User: The target is a glycosidase from Gordonia.

Target sequence: MTTTMRTRFVEDLAPGDRFSVDGLRAVVRSAVPDETGDNLIISLVNSSDERDVITLSLGTKVEIL

Starting antibody Fv, with each chain numbered sequentially: VH: EVQLVESGGGLVQPGGSLRLSCAASGFTSNIGNAHWVRQAPGKGLEWVGALFDDSNLYYNSNLKSRFTISRDTSKNTVYLQMNSLRAEDTAVYYCARAGPISPVRNRLYWGQGTLVTVSS VL: DIQMTQSPSSLSASVGDRVTITCRASESIRSRLSWYQQKPGKAPKLLIYNANTLASGVPSRFSGSGSGTDFTLTISSLQPEDFATYYCKQVRGGLSTFGQGTKVEIK

Modelled complex:
Amino acid sequence: MTTTMRTRFVEDLAPGDRFSVDGLRAVVRSAVPDETGDNLIISLVNSSDERDVITLSLGTKVEIL
Amino acid sequence: EVQLVESGGGLVQPGGSLRLSCAASGFTSNIGNAHWVRQAPGKGLEWVGALFDDSNLYYNSNLKSRFTISRDTSKNTVYLQMNSLRAEDTAVYYCARAGPISPVRNRLYWGQGTLVTVSS
Amino acid sequence: DIQMTQSPSSLSASVGDRVTITCRASESIRSRLSWYQQKPGKAPKLLIYNANTLASGVPSRFSGSGSGTDFTLTISSLQPEDFATYYCKQVRGGLSTFGQGTKVEIK
Repeated sequence: MTTTMRTRFVEDLAPGDRFSVDGLRAVVRSAVPDETGDNLIISLVNSSDERDVITLSLGTKVEIL
Repeated sequence: EVQLVESGGGLVQPGGSLRLSCAASGFTSNIGNAHWVRQAPGKGLEWVGALFDDSNLYYNSNLKSRFTISRDTSKNTVYLQMNSLRAEDTAVYYCARAGPISPVRNRLYWGQGTLVTVSS
Repeated sequence: DIQMTQSPSSLSASVGDRVTITCRASESIRSRLSWYQQKPGKAPKLLIYNANTLASGVPSRFSGSGSGTDFTLTISSLQPEDFATYYCKQVRGGLSTFGQGTKVEIK
């Protein structure tokens, strides 16, 4: 991204976006809501902590890198 | 068996207040997002608001000045406090809550609804 | 808030018909669209989430399609138990909005 940090709701992430949340840095592979409609299941590429998938509540703000 | 029971509905005069309860049983924990959804007689569904398990609150912008969602985790109960009630608030109020976390199932459960009638 | 507009408001169809209901969002919601069925006196039941994913236990005659702003619920062969009102619902920023509903009546 640029030297200026931007935030976005997690549900607005798109495949290929680089983002950071709670110290995790990664690229979005996919992001789909779960059956409740309250959570976003995000598969990751190049995560900084080796996780392949995370779950975040809709309405969570993340930083765009 | 997971069950949600709404209660606290009834007849109330315009300008009055009412607190609805959504009590859960059959859940293994007090965790779960909660939603309130209402339906006026003969009308469509209207989302009222939600309280997520991280304590974040979300409200329908038209109702947020008068309605408040809270919970009492010791009773596994979520509340809807409704103030300054108007005739147009007459509706069946449903609660929906996320059930126990499961690797194969993570869905909302719905109660039967409780009727609120706002009339002189 | 994002507005959700359903079409038609009501329809009548015969058993076996293909039924199509549409939902339009006032701005892009990507695929964050769910479809619900509600029968009189009952709580809503989830049919489809993420635009096109069938919820557990829902018959395969139900399907969803679309992305962005335009979404469709299809019942490929209408059954007597499908008499109900159908709602789309979106979520963004933690805020939900239902469409106004489509009543499906069996001839």

Model: All structures and outcomes here are inferred from computational modelling, not measured.

User: The first step makes heavy D54N and V104Y. D54 grazes target S57, and V104 has no stable contact. What happens?

Model: The pair is predicted to improve binding and becomes the reference, the best design so far, on which the next step builds. N54 hydrogen-bonds to target S57, while Y104 makes no lasting contact. A neutral amide may suit this acidic target better than a carboxylate.

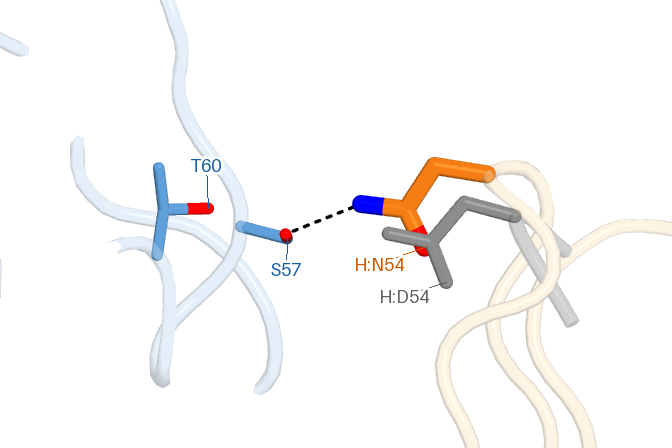
Heavy D54N near target S57 and T60, with the old side chain gray, the new one orange and target residues blue. The close-ups each come from a single predicted structure, whose polar contacts are dashed; a bond that most other predictions lack is treated as absent in the text.

User: Next come heavy L108F and light Y49R. L108 brushes target T36 and D38, and Y49 packs against D34 and E35.

Model: This is predicted to bind far worse, so the reference stays. F108 packs against T36 and D38, but R49 retains only E35, without a salt bridge. Losing the tyrosine's flat surface or crowding position 108 could be responsible.

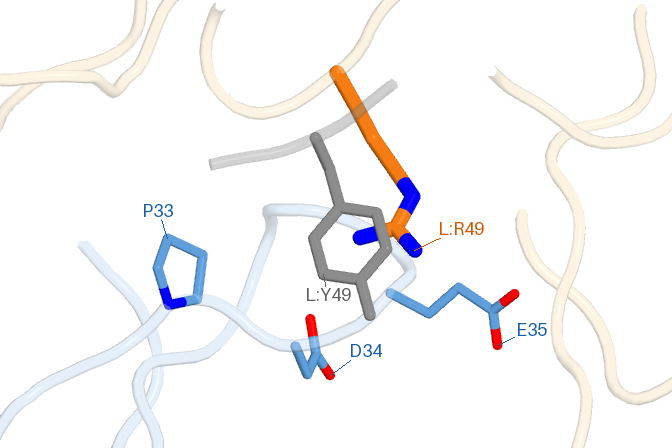
Light Y49R beside target P33, D34 and E35.

User: What about heavy N106S with light G93Y? N106 skims target D34 to T36 and N39, and the G93 backbone hydrogen-bonds to E11.

Model: The design outperforms in silico and becomes the reference. Y93 keeps the backbone bond, packs against target F9, E11 and D12, and hydrogen-bonds to D12. S106 bonds to D34 through its backbone, and heavy Y104 and R105 now reach the target. The broader contact plausibly outweighs lost bonds, including that of heavy N33 to target D38.

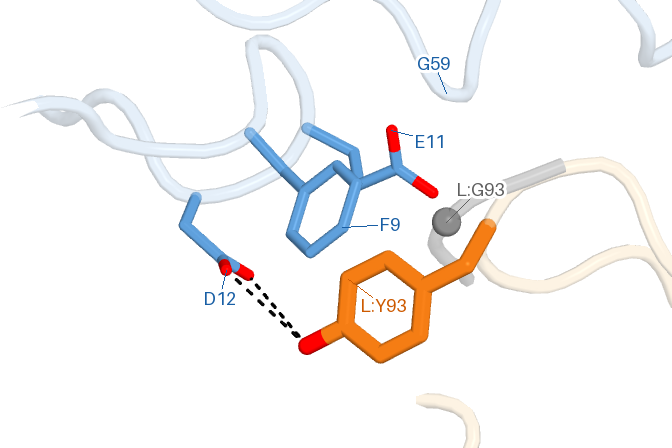
Light G93Y with target F9, E11, D12 and G59.

User: Now light R32L and T53S. R32 packs against target E11 and bonds to its backbone, while T53 has no steady contact.

Model: They are computed to be unfavorable and are dropped. L32 packs against target E11 and P33, and S53 stays clear. Leucine cannot donate arginine's hydrogen bond, which may matter, and heavy residues 104 to 106 also lose contacts.

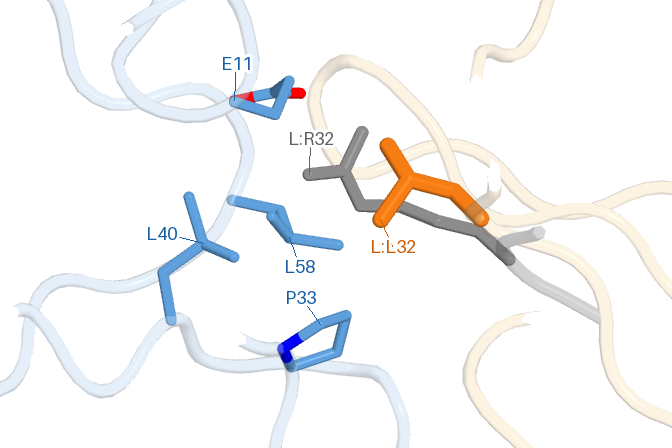
Light R32L among target E11, P33, L40 and L58.

User: And heavy I101R with light R32H and Y93V? I101 grazes target E35, R32 holds E11, and Y93 covers F9, E11 and D12.

Model: These are predicted to impair binding severely, and none is kept. R101 finds no stable partner, H32 packs against target E11 and L58 without the hydrogen bond, and V93 retains only F9 and the backbone bond to E11. A weaker hold around E11 and D12 is a likely cause.

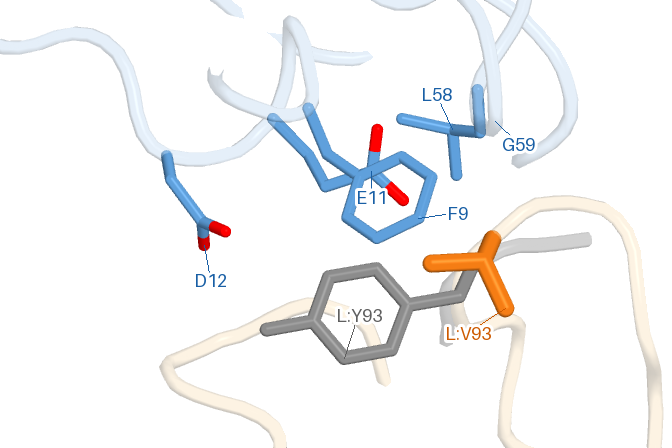
Light Y93V with target F9, E11, D12, L58 and G59.

User: How do light Y49N and G94W fare? Y49 lies against target D34 and E35, and G94 brushes E11, L58 and G59.

Model: They underperform in silico, leaving the reference unchanged. N49 bonds to the target P33 backbone and keeps E35 but loses D34. W94 packs against F9, E11 and G59. These gains may not repay the missing tyrosine ring and the lost contacts of heavy Y104 and R105.

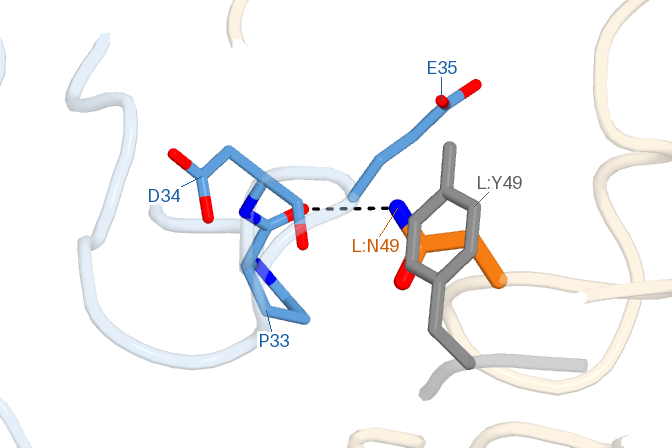
Light Y49N beside target P33, D34 and E35.

User: Take heavy S106D and L108Q. The S106 backbone bonds to target D34, and L108 lightly touches T36.

Model: The result is computed to be strongly unfavorable and is discarded. Q108 bonds to the target T36 backbone, and D106 packs against T36 but sits close to D34. Repulsion between the carboxylates probably contributes.

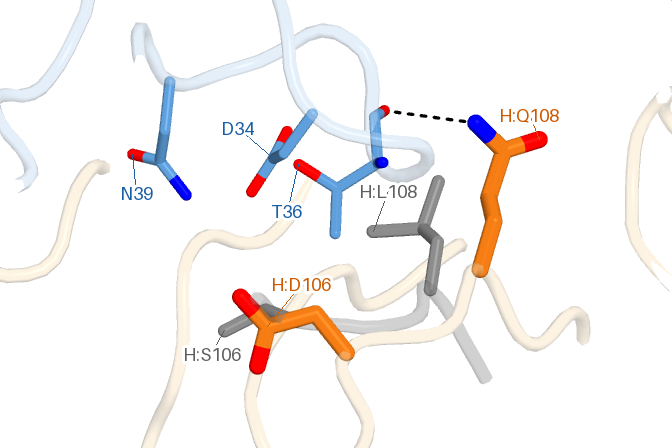
Heavy S106D and L108Q near target D34, T36 and N39.

User: What of heavy I31S and light S96T, where neither old residue steadily touches the target?

Model: This version is predicted to bind better and becomes the reference. Neither new residue makes steady contact either, so any effect is presumably indirect. Elsewhere, light R32 gains packing against target L40 and light K89 bonds to the T36 backbone, while heavy R107 loses packing against E35.

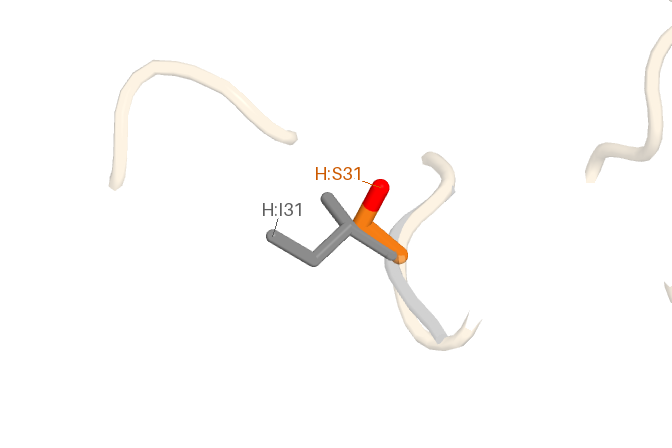
Heavy I31S, with no target residue close enough to draw.

User: Then heavy Y58V and S106T with light G94M. Y58 and G94 graze target L58 and G59, G94 also brushes E11, and S106 bonds to D34.

Model: Together they are computed to be favorable and form the new reference. M94 packs against target L58 and G59, T106 trades the D34 bond for packing against T36, and V58 has no stable contact. Heavy N33 regains its bond to target D38, and heavy R105 forms a salt bridge with E35. Added nonpolar packing and charge pairing may both help, though no substitution is isolated.

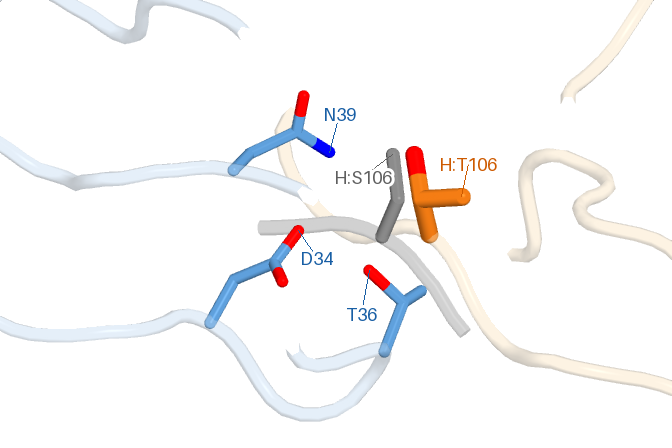
Heavy S106T near target D34, T36 and N39.

User: Consider heavy R107E and light N50M. R107 has a salt bridge to target E35, and N50 packs against V32 and P33.

Model: The pair underperforms badly in silico and is set aside. M50 keeps the same partners, but E107 only grazes target T36. Replacing a salt bridge with negative charge near an acidic loop is the likelier culprit.

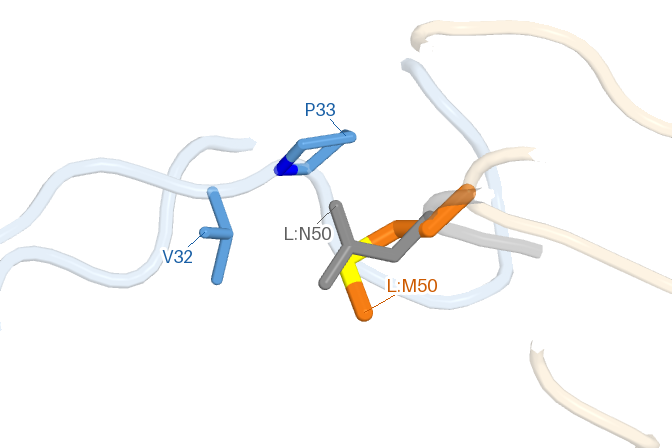
Light N50M against target V32 and P33.

User: What about light R32Y and Y49H? R32 now bonds to the target E11 and A31 backbones and packs against P33 and L40. Y49 still covers D34 and E35.

Model: They are predicted to impair binding, so the reference holds. Y32 preserves the A31 bond and the packing but loses E11, and H49 loses D34. The rings apparently reproduce only part of what the original residues do.

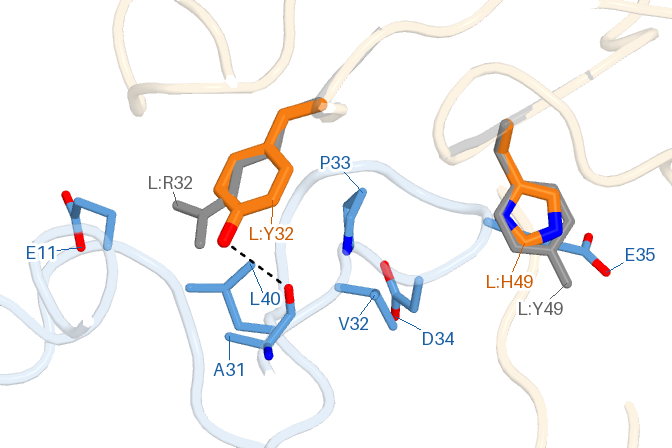
Light R32Y and Y49H with target E11, A31 to E35, and L40.

User: Next are heavy F52Y and light M94G. F52 packs against target D38, and M94 against L58 and G59.

Model: This design is predicted to bind much worse and is dropped. Y52 packs against target D38 and S57, but G94 hardly reaches L58 and G59, and heavy N33 shifts from D38 to target N39. Both the missing methionine and the disturbance around D38 could contribute.

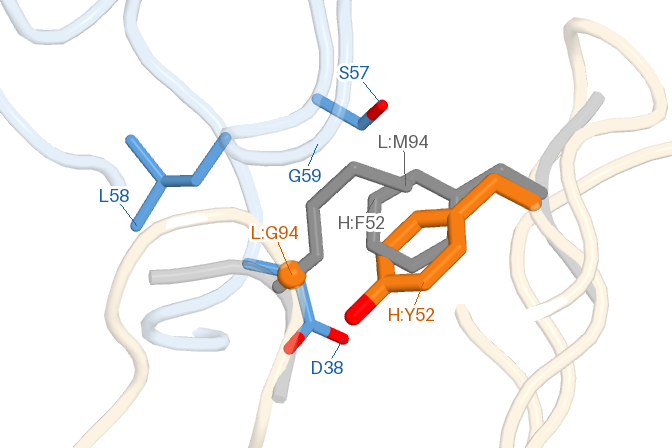
Heavy F52Y and light M94G near target D38, S57, L58 and G59, with the old binder laid onto the new pose.

User: And heavy H35N, F52L and R107K? H35 hydrogen-bonds to target D38, F52 packs against it, and R107 pairs with E35.

Model: The combination is computed to be very unfavorable and is not kept. The model cannot place the antibody reliably, so no new contacts can be described. Altering the partners of D38 and E35 at once may remove too much support.

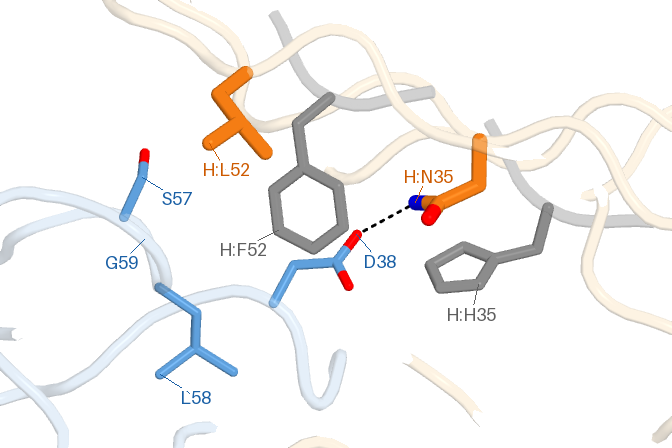
Heavy F52L and H35N with target D38, S57, L58 and G59.

User: How about heavy N33Y and light V91R? N33 bonds to and packs against target D38, and V91 rests on P33 and G37.

Model: They underperform in silico, and the reference remains. Y33 bonds to target T36 and D38, while R91 forms a salt bridge with D38 and packs against L58. The contacts do not readily explain the decline, though position 91 leaves P33 and G37, and light Y93 loses packing against E11.

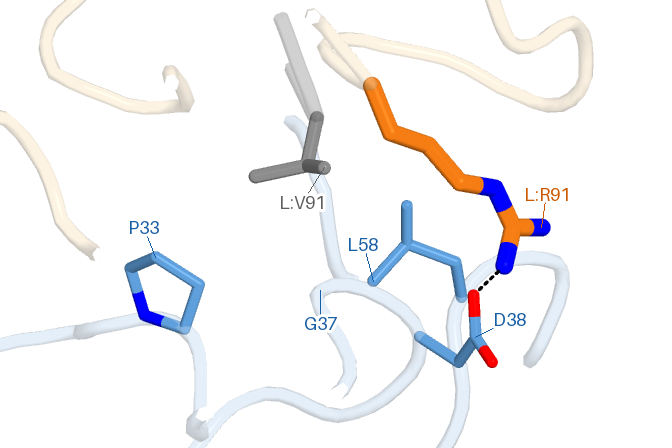
Light V91R among target P33, G37, D38 and L58.

User: Now heavy R107P and light R32H. R107 pairs with target E35, and R32 spans E11, A31, P33 and L40.

Model: These are predicted to bind worse and are not carried forward. P107 only brushes target E35 and T36, and H32 retains just P33. Losing the salt bridge and the bonds to the target backbone probably accounts for it.

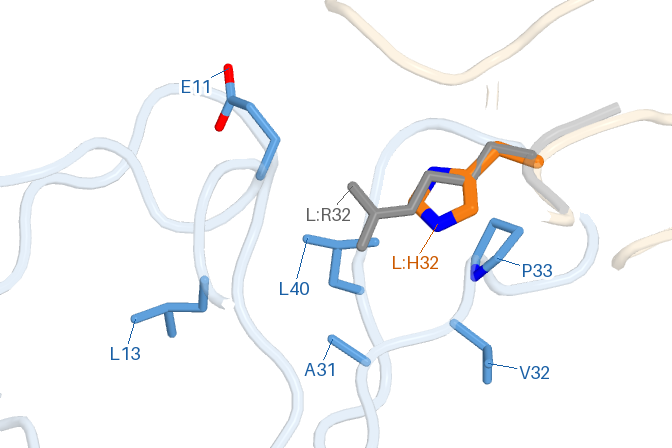
Light R32H with target E11, L13, A31, V32, P33 and L40.

User: What happens with heavy F52P and L108V plus light Y93W? F52 packs against target D38, L108 against T36, and Y93 against E11.

Model: They are predicted to impair binding sharply, so the reference stands. V108 keeps target T36 and W93 packs against E11 and D12, but P52 has no steady contact, and heavy N33 loses its bond to D38. Weaker support for D38 is a plausible cause.

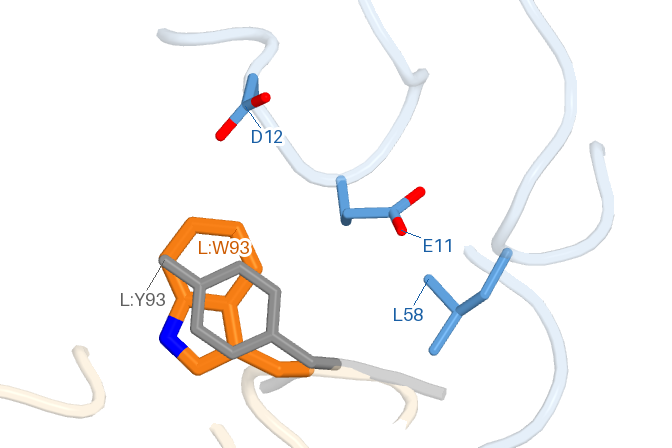
Light Y93W near target E11, D12 and L58.

User: Which design is best overall, and what does this target want?

Model: The best comes from step nine and carries heavy I31S, D54N, Y58V, V104Y and N106T with light G93Y, G94M and S96T. It is predicted to bind far better than the start, with a confidently modelled interface.

Final sequence: VH: EVQLVESGGGLVQPGGSLRLSCAASGFTSNSGNAHWVRQAPGKGLEWVGALFDNSNLVYNSNLKSRFTISRDTSKNTVYLQMNSLRAEDTAVYYCARAGPISPYRTRLYWGQGTLVTVSS VL: DIQMTQSPSSLSASVGDRVTITCRASESIRSRLSWYQQKPGKAPKLLIYNANTLASGVPSRFSGSGSGTDFTLTISSLQPEDFATYYCKQVRYMLTTFGQGTKVEIK

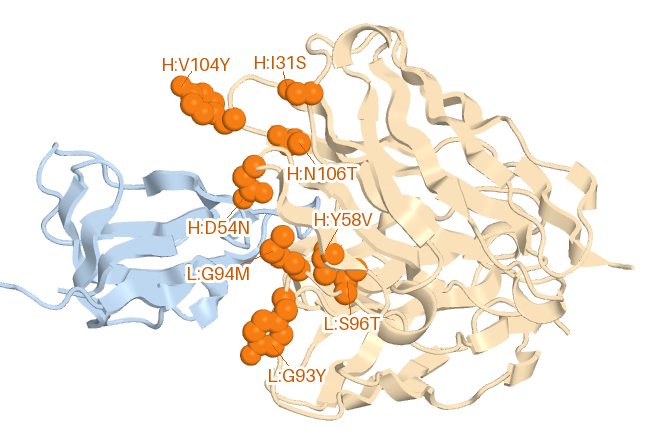
The final complex, with the target pale blue, the binder pale orange and side chains that differ from the start as orange spheres.

The predictions favor a binder that surrounds the target's acidic loop from D34 to D38. Heavy R105 and R107 supply positive charge for E35, heavy N33 and H35 hydrogen-bond to D38, and heavy F52 lays a ring against it. Heavy T106 and L108 pack against T36, light Y49 covers D34 and E35, and light L46, N50 and V91 add packing on and beside the loop.

Around target E11 to L13, they favor arginines at light 30, 32 and 92 for bonds to the backbone and a salt bridge to D12, with tyrosine at light 93. Methionine at light 94 suits target L58 and G59.

They disfavor acidic residues at heavy 106 or 107, and every tested replacement of light R32 or Y49, or of heavy F52, R107 or L108. Those substitutions always came with others, so the case against each one remains an inference.